User: The target is a bacterial DUF4287 domain-containing protein.

Target sequence: MVAARTGEAPVSDDKVKGPASYFPSIEKKHGKPIGHWLAILDRAKDMKHMEAVAMLKSEHGMGHGHANALVAHHRASAGA

Starting minibinder: SNKEEVERLLNELEKLVEKAIKKFPNNPEAKKLGEMFKESIDNMKELGDFGFIKLVLKFMLEDAKSFAKKYPSKSADEIVEEMKKIIKKIKKLI

The predicted pose of the binder on its target:
Amino acid sequence: MVAARTGEAPVSDDKVKGPASYFPSIEKKHGKPIGHWLAILDRAKDMKHMEAVAMLKSEHGMGHGHANALVAHHRASAGA
Amino acid sequence: SNKEEVERLLNELEKLVEKAIKKFPNNPEAKKLGEMFKESIDNMKELGDFGFIKLVLKFMLEDAKSFAKKYPSKSADEIVEEMKKIIKKIKKLI
Repeated sequence: MVAARTGEAPVSDDKVKGPASYFPSIEKKHGKPIGHWLAILDRAKDMKHMEAVAMLKSEHGMGHGHANALVAHHRASAGA
Repeated sequence: SNKEEVERLLNELEKLVEKAIKKFPNNPEAKKLGEMFKESIDNMKELGDFGFIKLVLKFMLEDAKSFAKKYPSKSADEIVEEMKKIIKKIKKLI
């Protein structure tokens, strides 16, 4: 049960972390909550993955890894 | 280790992407897409997070398939099939 392991263990919980592992650094770097970025991506839902990544990089000054993590998370969630 | 083997396969994928860019020398979309794929592979190797790698590889393949539909050719089809093979090997390790 994931709920039983809520501590901040170094790498013990990283085997199925995925793109969310970037979210704390994204919020710190850009001073905005993740929901801000997800709303932008909702309005760009018709863009291909790398098009959305490029948009975040060029229009919002985001690094490639951060942008990739946000888009991958958004598309995985929305595609359900 | 699985981490070392995943990294070796990611290097193989990066070389395939470089080859793919050269197959479409007059297509600026191919060059831009390929360069972005290379940056994504570098991030996968740097972070080493299997969940991140799994999701980004899935979407890279979808983008490559979309490219092959937009610009149909035997070269595009062969590259997509080669990408599928490498990605399948990576998925078995993660």

All structures and effects discussed here come from computation, not experiment.

What do the binder mutations F37L and F52V do?

Expert: Binder F37 rests against target M50, while F52, on helix 3, sits among target P19, Y22, N68 and A69. The pair is predicted to be strongly deleterious. No reliable binding mode emerges. Smaller side chains may leave these surfaces underfilled, though either mutation could be responsible.

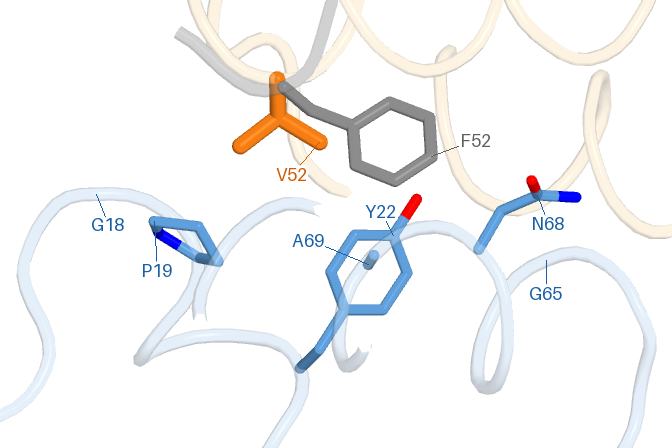
F52V near target P19, Y22, N68 and A69, with the old side chain gray, the new one orange and target residues blue. These views use one predicted model apiece and draw its polar contacts as dashes; the text follows the consensus of the predictions, so the two can differ.

User: What about F52D with L55I?

Expert: F52 shares target P19 with binder L55, which also reaches target A76. The predicted effect is sharply negative relative to the starting design. The binder's placement becomes uncertain, plausibly because aspartate puts a charge against a largely nonpolar patch. Beta-branched isoleucine may also suit the helix less well.

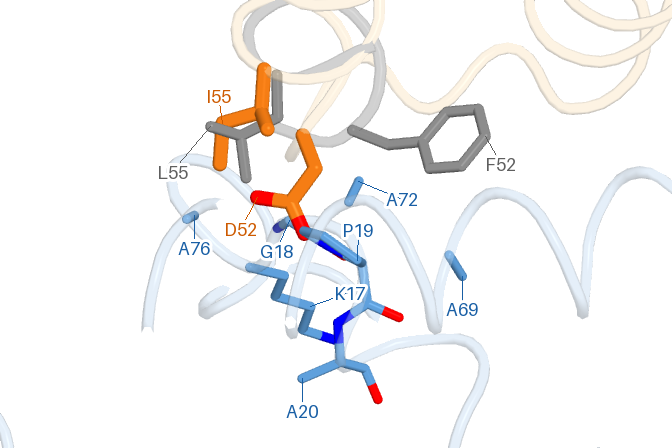
F52D and L55I overlaid on the earlier pose, near target P19, A69 and A76.

User: And M36L with A64L?

Expert: M36, on helix 2, touches target M50, V53, A54 and H64, and its backbone hydrogen-bonds to that histidine. Binder A64 has no consistent target contact. This step is predicted to be beneficial, and the variant becomes the incumbent. L36 keeps all but the V53 contact, while binder L64 stays off the interface. Binder M60 now meets target M50, and binder N43 stops leaning on target G65 but keeps its hydrogen bond. The leucines may settle the helices, but their contributions cannot be separated.

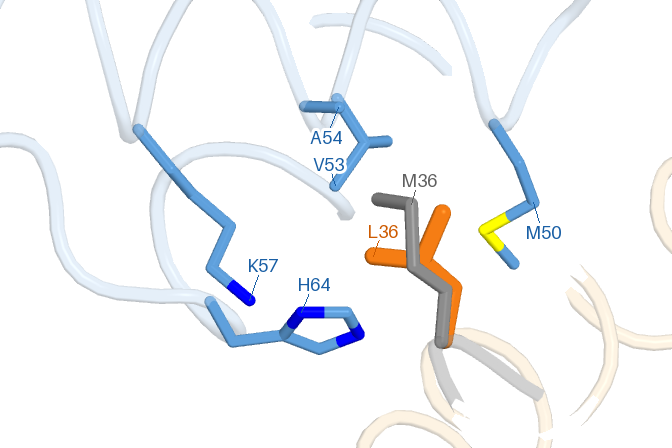
M36L beside target M50, V53, A54 and H64.

User: On that incumbent, how do S40T, D49Q and D63W fare?

Expert: All three original residues form hydrogen bonds: S40 to target H64 and N68, the loop residue D49 to target S21 and the K17 and G18 backbone, and D63 to the backbone of target H49 and M50. The result is a large predicted loss. No dependable complex is modelled. Tryptophan cannot accept hydrogen bonds as aspartate does, which is one possible cause among the three mutations.

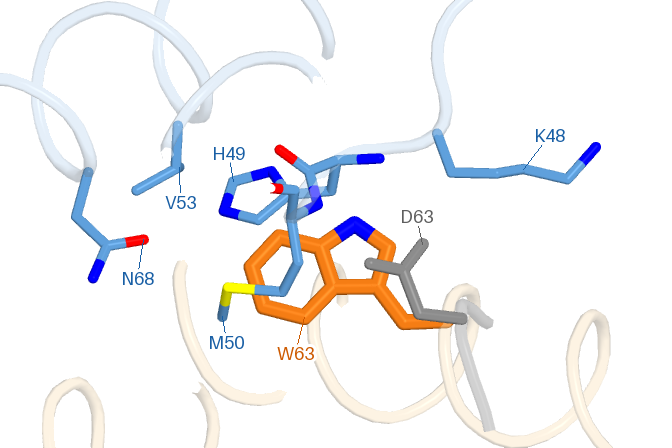
D63W overlaid on the earlier pose, near target K48, H49 and M50.

User: What does F59Q do alone?

Expert: F59, on helix 3, lies against target H49, A72 and R75. The mutation is predicted to destabilize the complex severely. The binder has no well-defined position, which suggests that this patch needs a broad hydrophobic face that flexible, polar glutamine cannot supply.

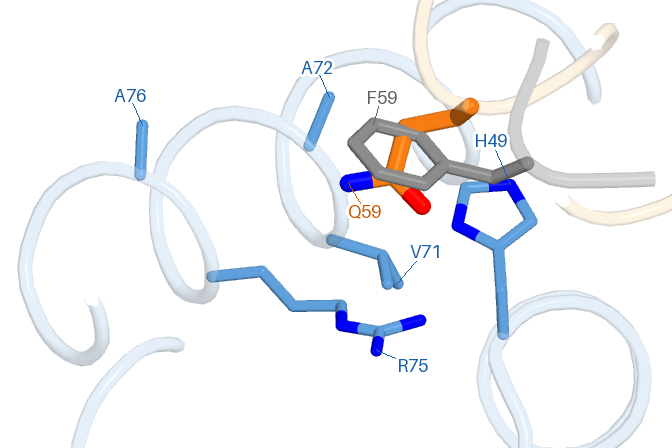
F59Q beside target H49, A72 and R75.

User: And E39W?

Expert: E39, on helix 2, forms a salt bridge with target K57 and touches target H64. Replacing it is predicted to be highly deleterious. The new contacts cannot be assigned, but tryptophan removes the charge pairing and may be too bulky here.

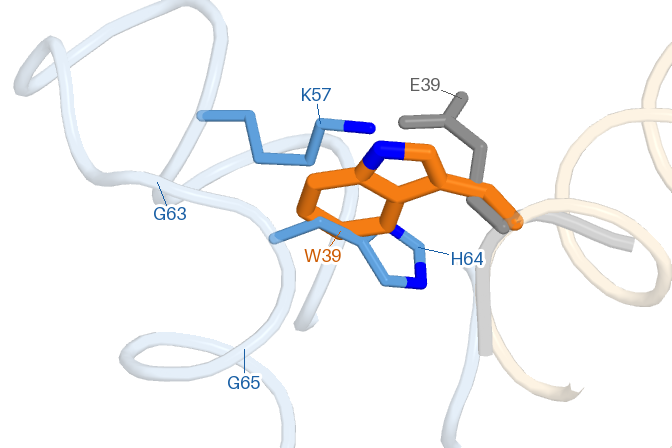
E39W overlaid on the earlier pose, near target K57 and H64.

User: What happens with N2M and L55F?

Expert: N2, on helix 1, has no lasting contact with the target, whereas L55 touches target P19 and A76. A large loss is predicted. No trustworthy arrangement results. Crowding by the phenyl ring seems the likelier cause, although N2M is not ruled out.

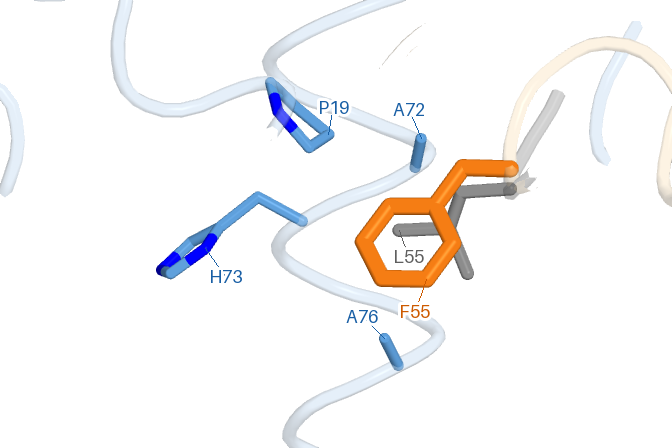
L55F beside target P19, A72 and A76.

User: How about D49M with D63L?

Expert: These aspartates hold the target's backbone, D49 at K17 and G18, and D63 at H49 and M50. The predicted effect is strongly negative. The docking is unresolved, probably because neither hydrophobic replacement can reproduce a carboxylate's hydrogen bonds.

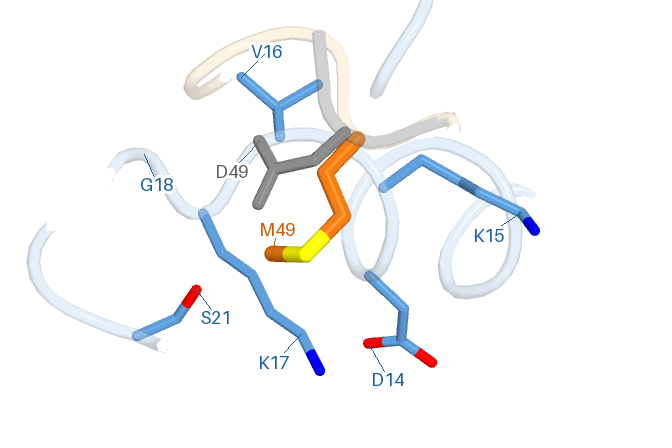
D49M overlaid on the earlier pose, near target K17, G18 and S21.

User: What if the step combines L47E, D49N and F50L?

Expert: L47, in the binder's loop, touches target Y22. D49 bonds to target K17, G18 and S21, and F50 makes a backbone-to-backbone hydrogen bond with target K15. Together the mutations are predicted to destabilize the complex greatly. There is no credible geometry to inspect. Asparagine resembles aspartate in shape, so the lost charge may matter, but this step cannot assign blame.

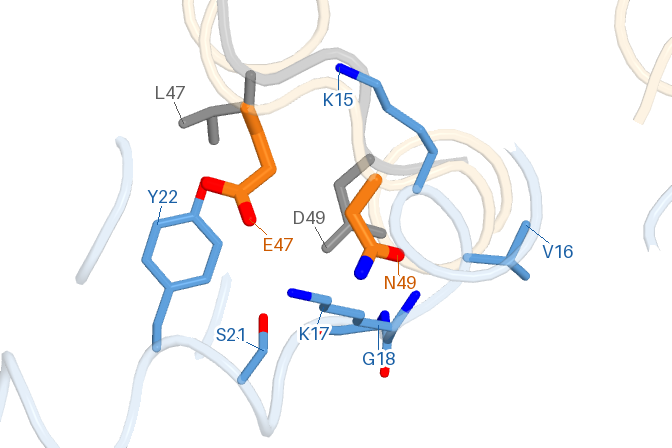
D49N and L47E overlaid on the earlier pose, near target K17, G18, S21 and Y22.

User: And F37Y, L47V and D49R?

Expert: F37 contacts target M50, L47 contacts target Y22, and D49 holds the target loop around G18. This brings a large predicted loss. The binder finds no convincing placement. Reversing the charge at binder position 49 could disrupt the backbone bonds, though the added hydroxyl or the shorter valine may contribute.

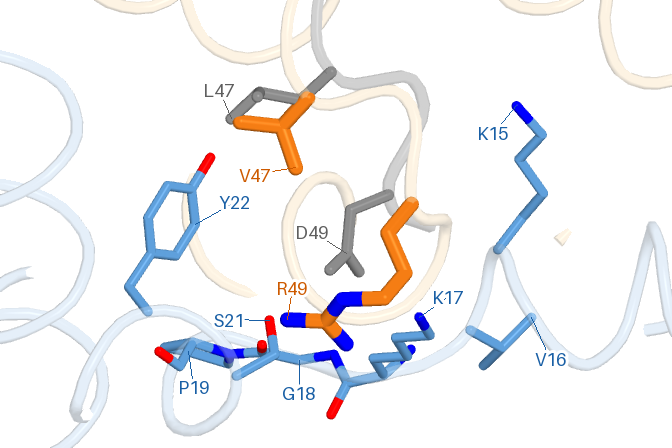
D49R and L47V overlaid on the earlier pose, near target K17, G18 and Y22.

User: What about K32V, L36M and D49Y?

Expert: K32 only grazes target A54, L36 lies against target M50, A54 and H64, and D49 bonds to the target loop. The combination is predicted to be very deleterious. Its interface is too uncertain to read. Methionine at position 36 is compatible with the starting complex, so suspicion falls more on the other mutations, especially bulky tyrosine in place of aspartate.

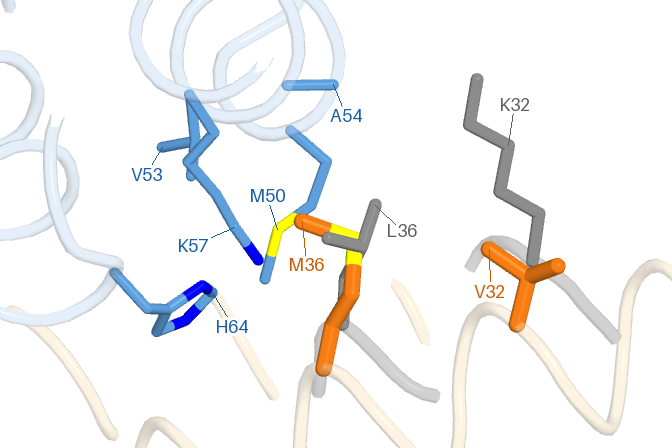
L36M and K32V beside target M50, A54 and H64.

User: How do N43T, D49A and F52L compare with the incumbent?

Expert: N43 hydrogen-bonds to the backbone of target G65, D49 engages target K17, G18 and S21, and F52 here touches target Y22, N68 and A69. The predicted effect is heavily negative. T43 merely brushes target H64 and G65, A49 lets go of the target, and L52 contacts target P19, Y22 and A69. The missing hydrogen bonds and the loss of the aromatic ring are both plausible causes.

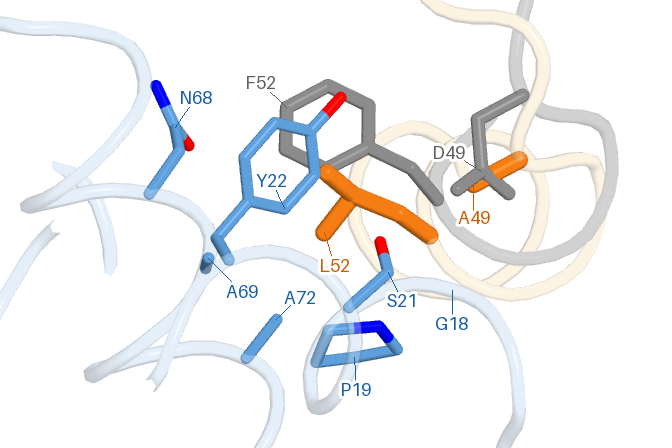
F52L and D49A beside target G18, P19, Y22 and A69.

User: What do L33M and F50A do?

Expert: L33 touches target M50, and F50 has its backbone bond to target K15. This step is predicted to be neutral, so the incumbent stays. M33 still meets target M50, although binder M60 no longer does, and A50 makes no persistent contact. Neither the F50 ring nor its backbone bond appears essential.

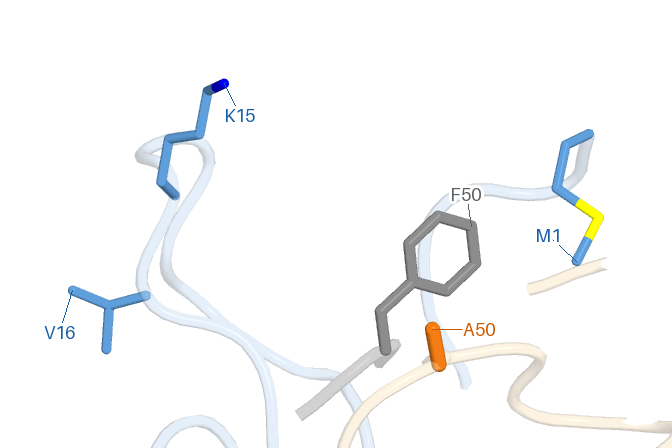
F50A near target M1, K15 and V16.

User: And E5L, V56L and L93A?

Expert: V56, on helix 3, contacts target N68, while E5 and L93, on helices 1 and 4, have no regular target partners. There is a predicted gain, and all three mutations pass into the new incumbent. L56 still touches target N68, and the other two remain off the interface. Binder F52 gains target G18 and gives up N68, while binder M60 loses target M50. Leucine may favor the helix and adjust how it sits, but the contacts do not clearly explain the gain or single out a mutation.

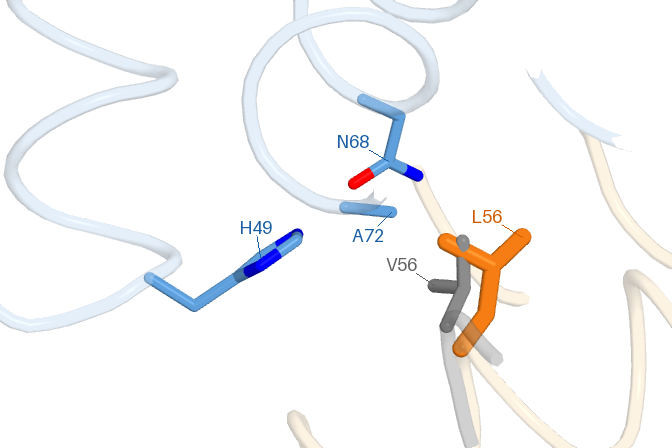
V56L beside target H49, N68 and A72.

User: From there, what does F52N do?

Expert: F52 now nestles among target G18, P19, Y22 and A69. The mutation is predicted to be severely deleterious. No reliable complex remains. Because this step isolates the position, it supports the inference that a large nonpolar ring matters here, consistent with the losses in variants carrying valine, aspartate or leucine.

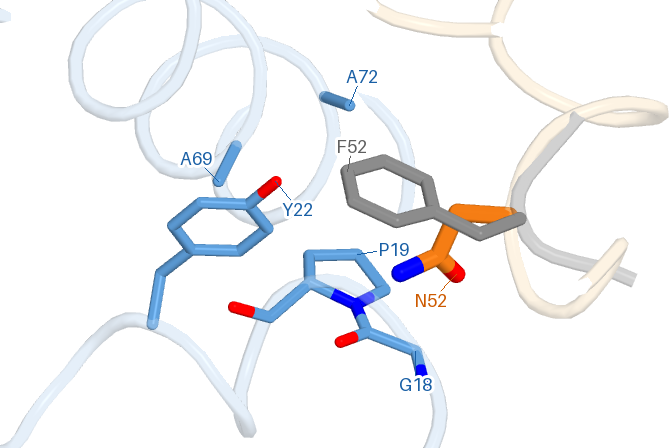
F52N overlaid on the earlier pose, near target G18, P19, Y22 and A69.

User: What about K58H?

Expert: K58, on helix 3, makes only glancing contact with target A80. The prediction is essentially unchanged, and the incumbent is kept. H58 has no sustained target contact, suggesting that the original touch contributes little.

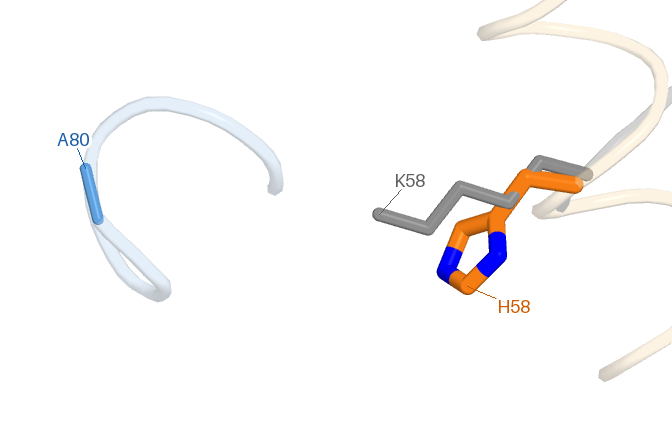
K58H near target A80.

User: And L47E by itself?

Expert: L47 rests against target Y22. The mutation is predicted to stabilize the complex and joins the incumbent. E47 hydrogen-bonds to that tyrosine, presumably through its hydroxyl. This apparently outweighs the loss of binder N43's bond to target G65, and of contacts from binder L36 and L55 to target A54 and P19, respectively. The earlier loss with L47E therefore probably reflects D49N or F50L, although the surrounding sequence also differs.

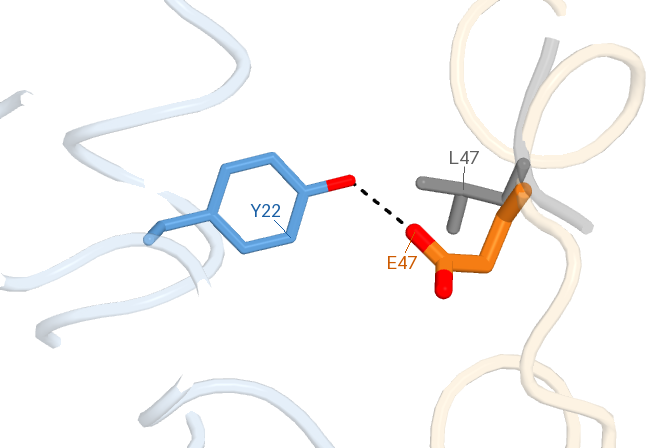
L47E beside target Y22.

User: Which design is best overall?

Expert: The current incumbent, carrying E5L, M36L, L47E, V56L, A64L and L93A. It shows a large predicted gain over the start, and its interface is modelled with confidence.

Its sequence: SNKELVERLLNELEKLVEKAIKKFPNNPEAKKLGELFKESIDNMKEEGDFGFIKLLLKFMLEDLKSFAKKYPSKSADEIVEEMKKIIKKIKKAI

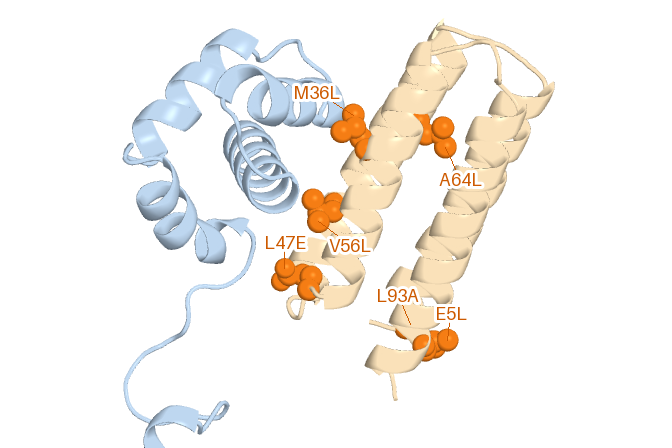
The whole final complex, with the target pale blue, the binder pale orange and side chains that differ from the start as orange spheres.

User: What does this target want from a binder?

Expert: The predictions favor phenylalanine at binder position 52, against target G18, P19, Y22 and A69, and at 59, against target H49, A72 and R75. They also favor glutamate at 39, pairing with target K57, and at 47, bonding to target Y22. Single mutations support each of these.

Combined steps suggest, less firmly, keeping binder D49 and D63 to grip the target's backbone, and S40 to bond with target H64 and N68. They also favor nonpolar side chains at binder positions 33, 36 and 37 around target M50, with leucine at 36, 55 and 56. Binder positions 50 and 58 appear tolerant, and 33 accepts methionine.

The predictions disfavor smaller or polar replacements for F52 and F59, a bulky ring at 39 and probably at 55, and giving up the backbone-binding aspartates.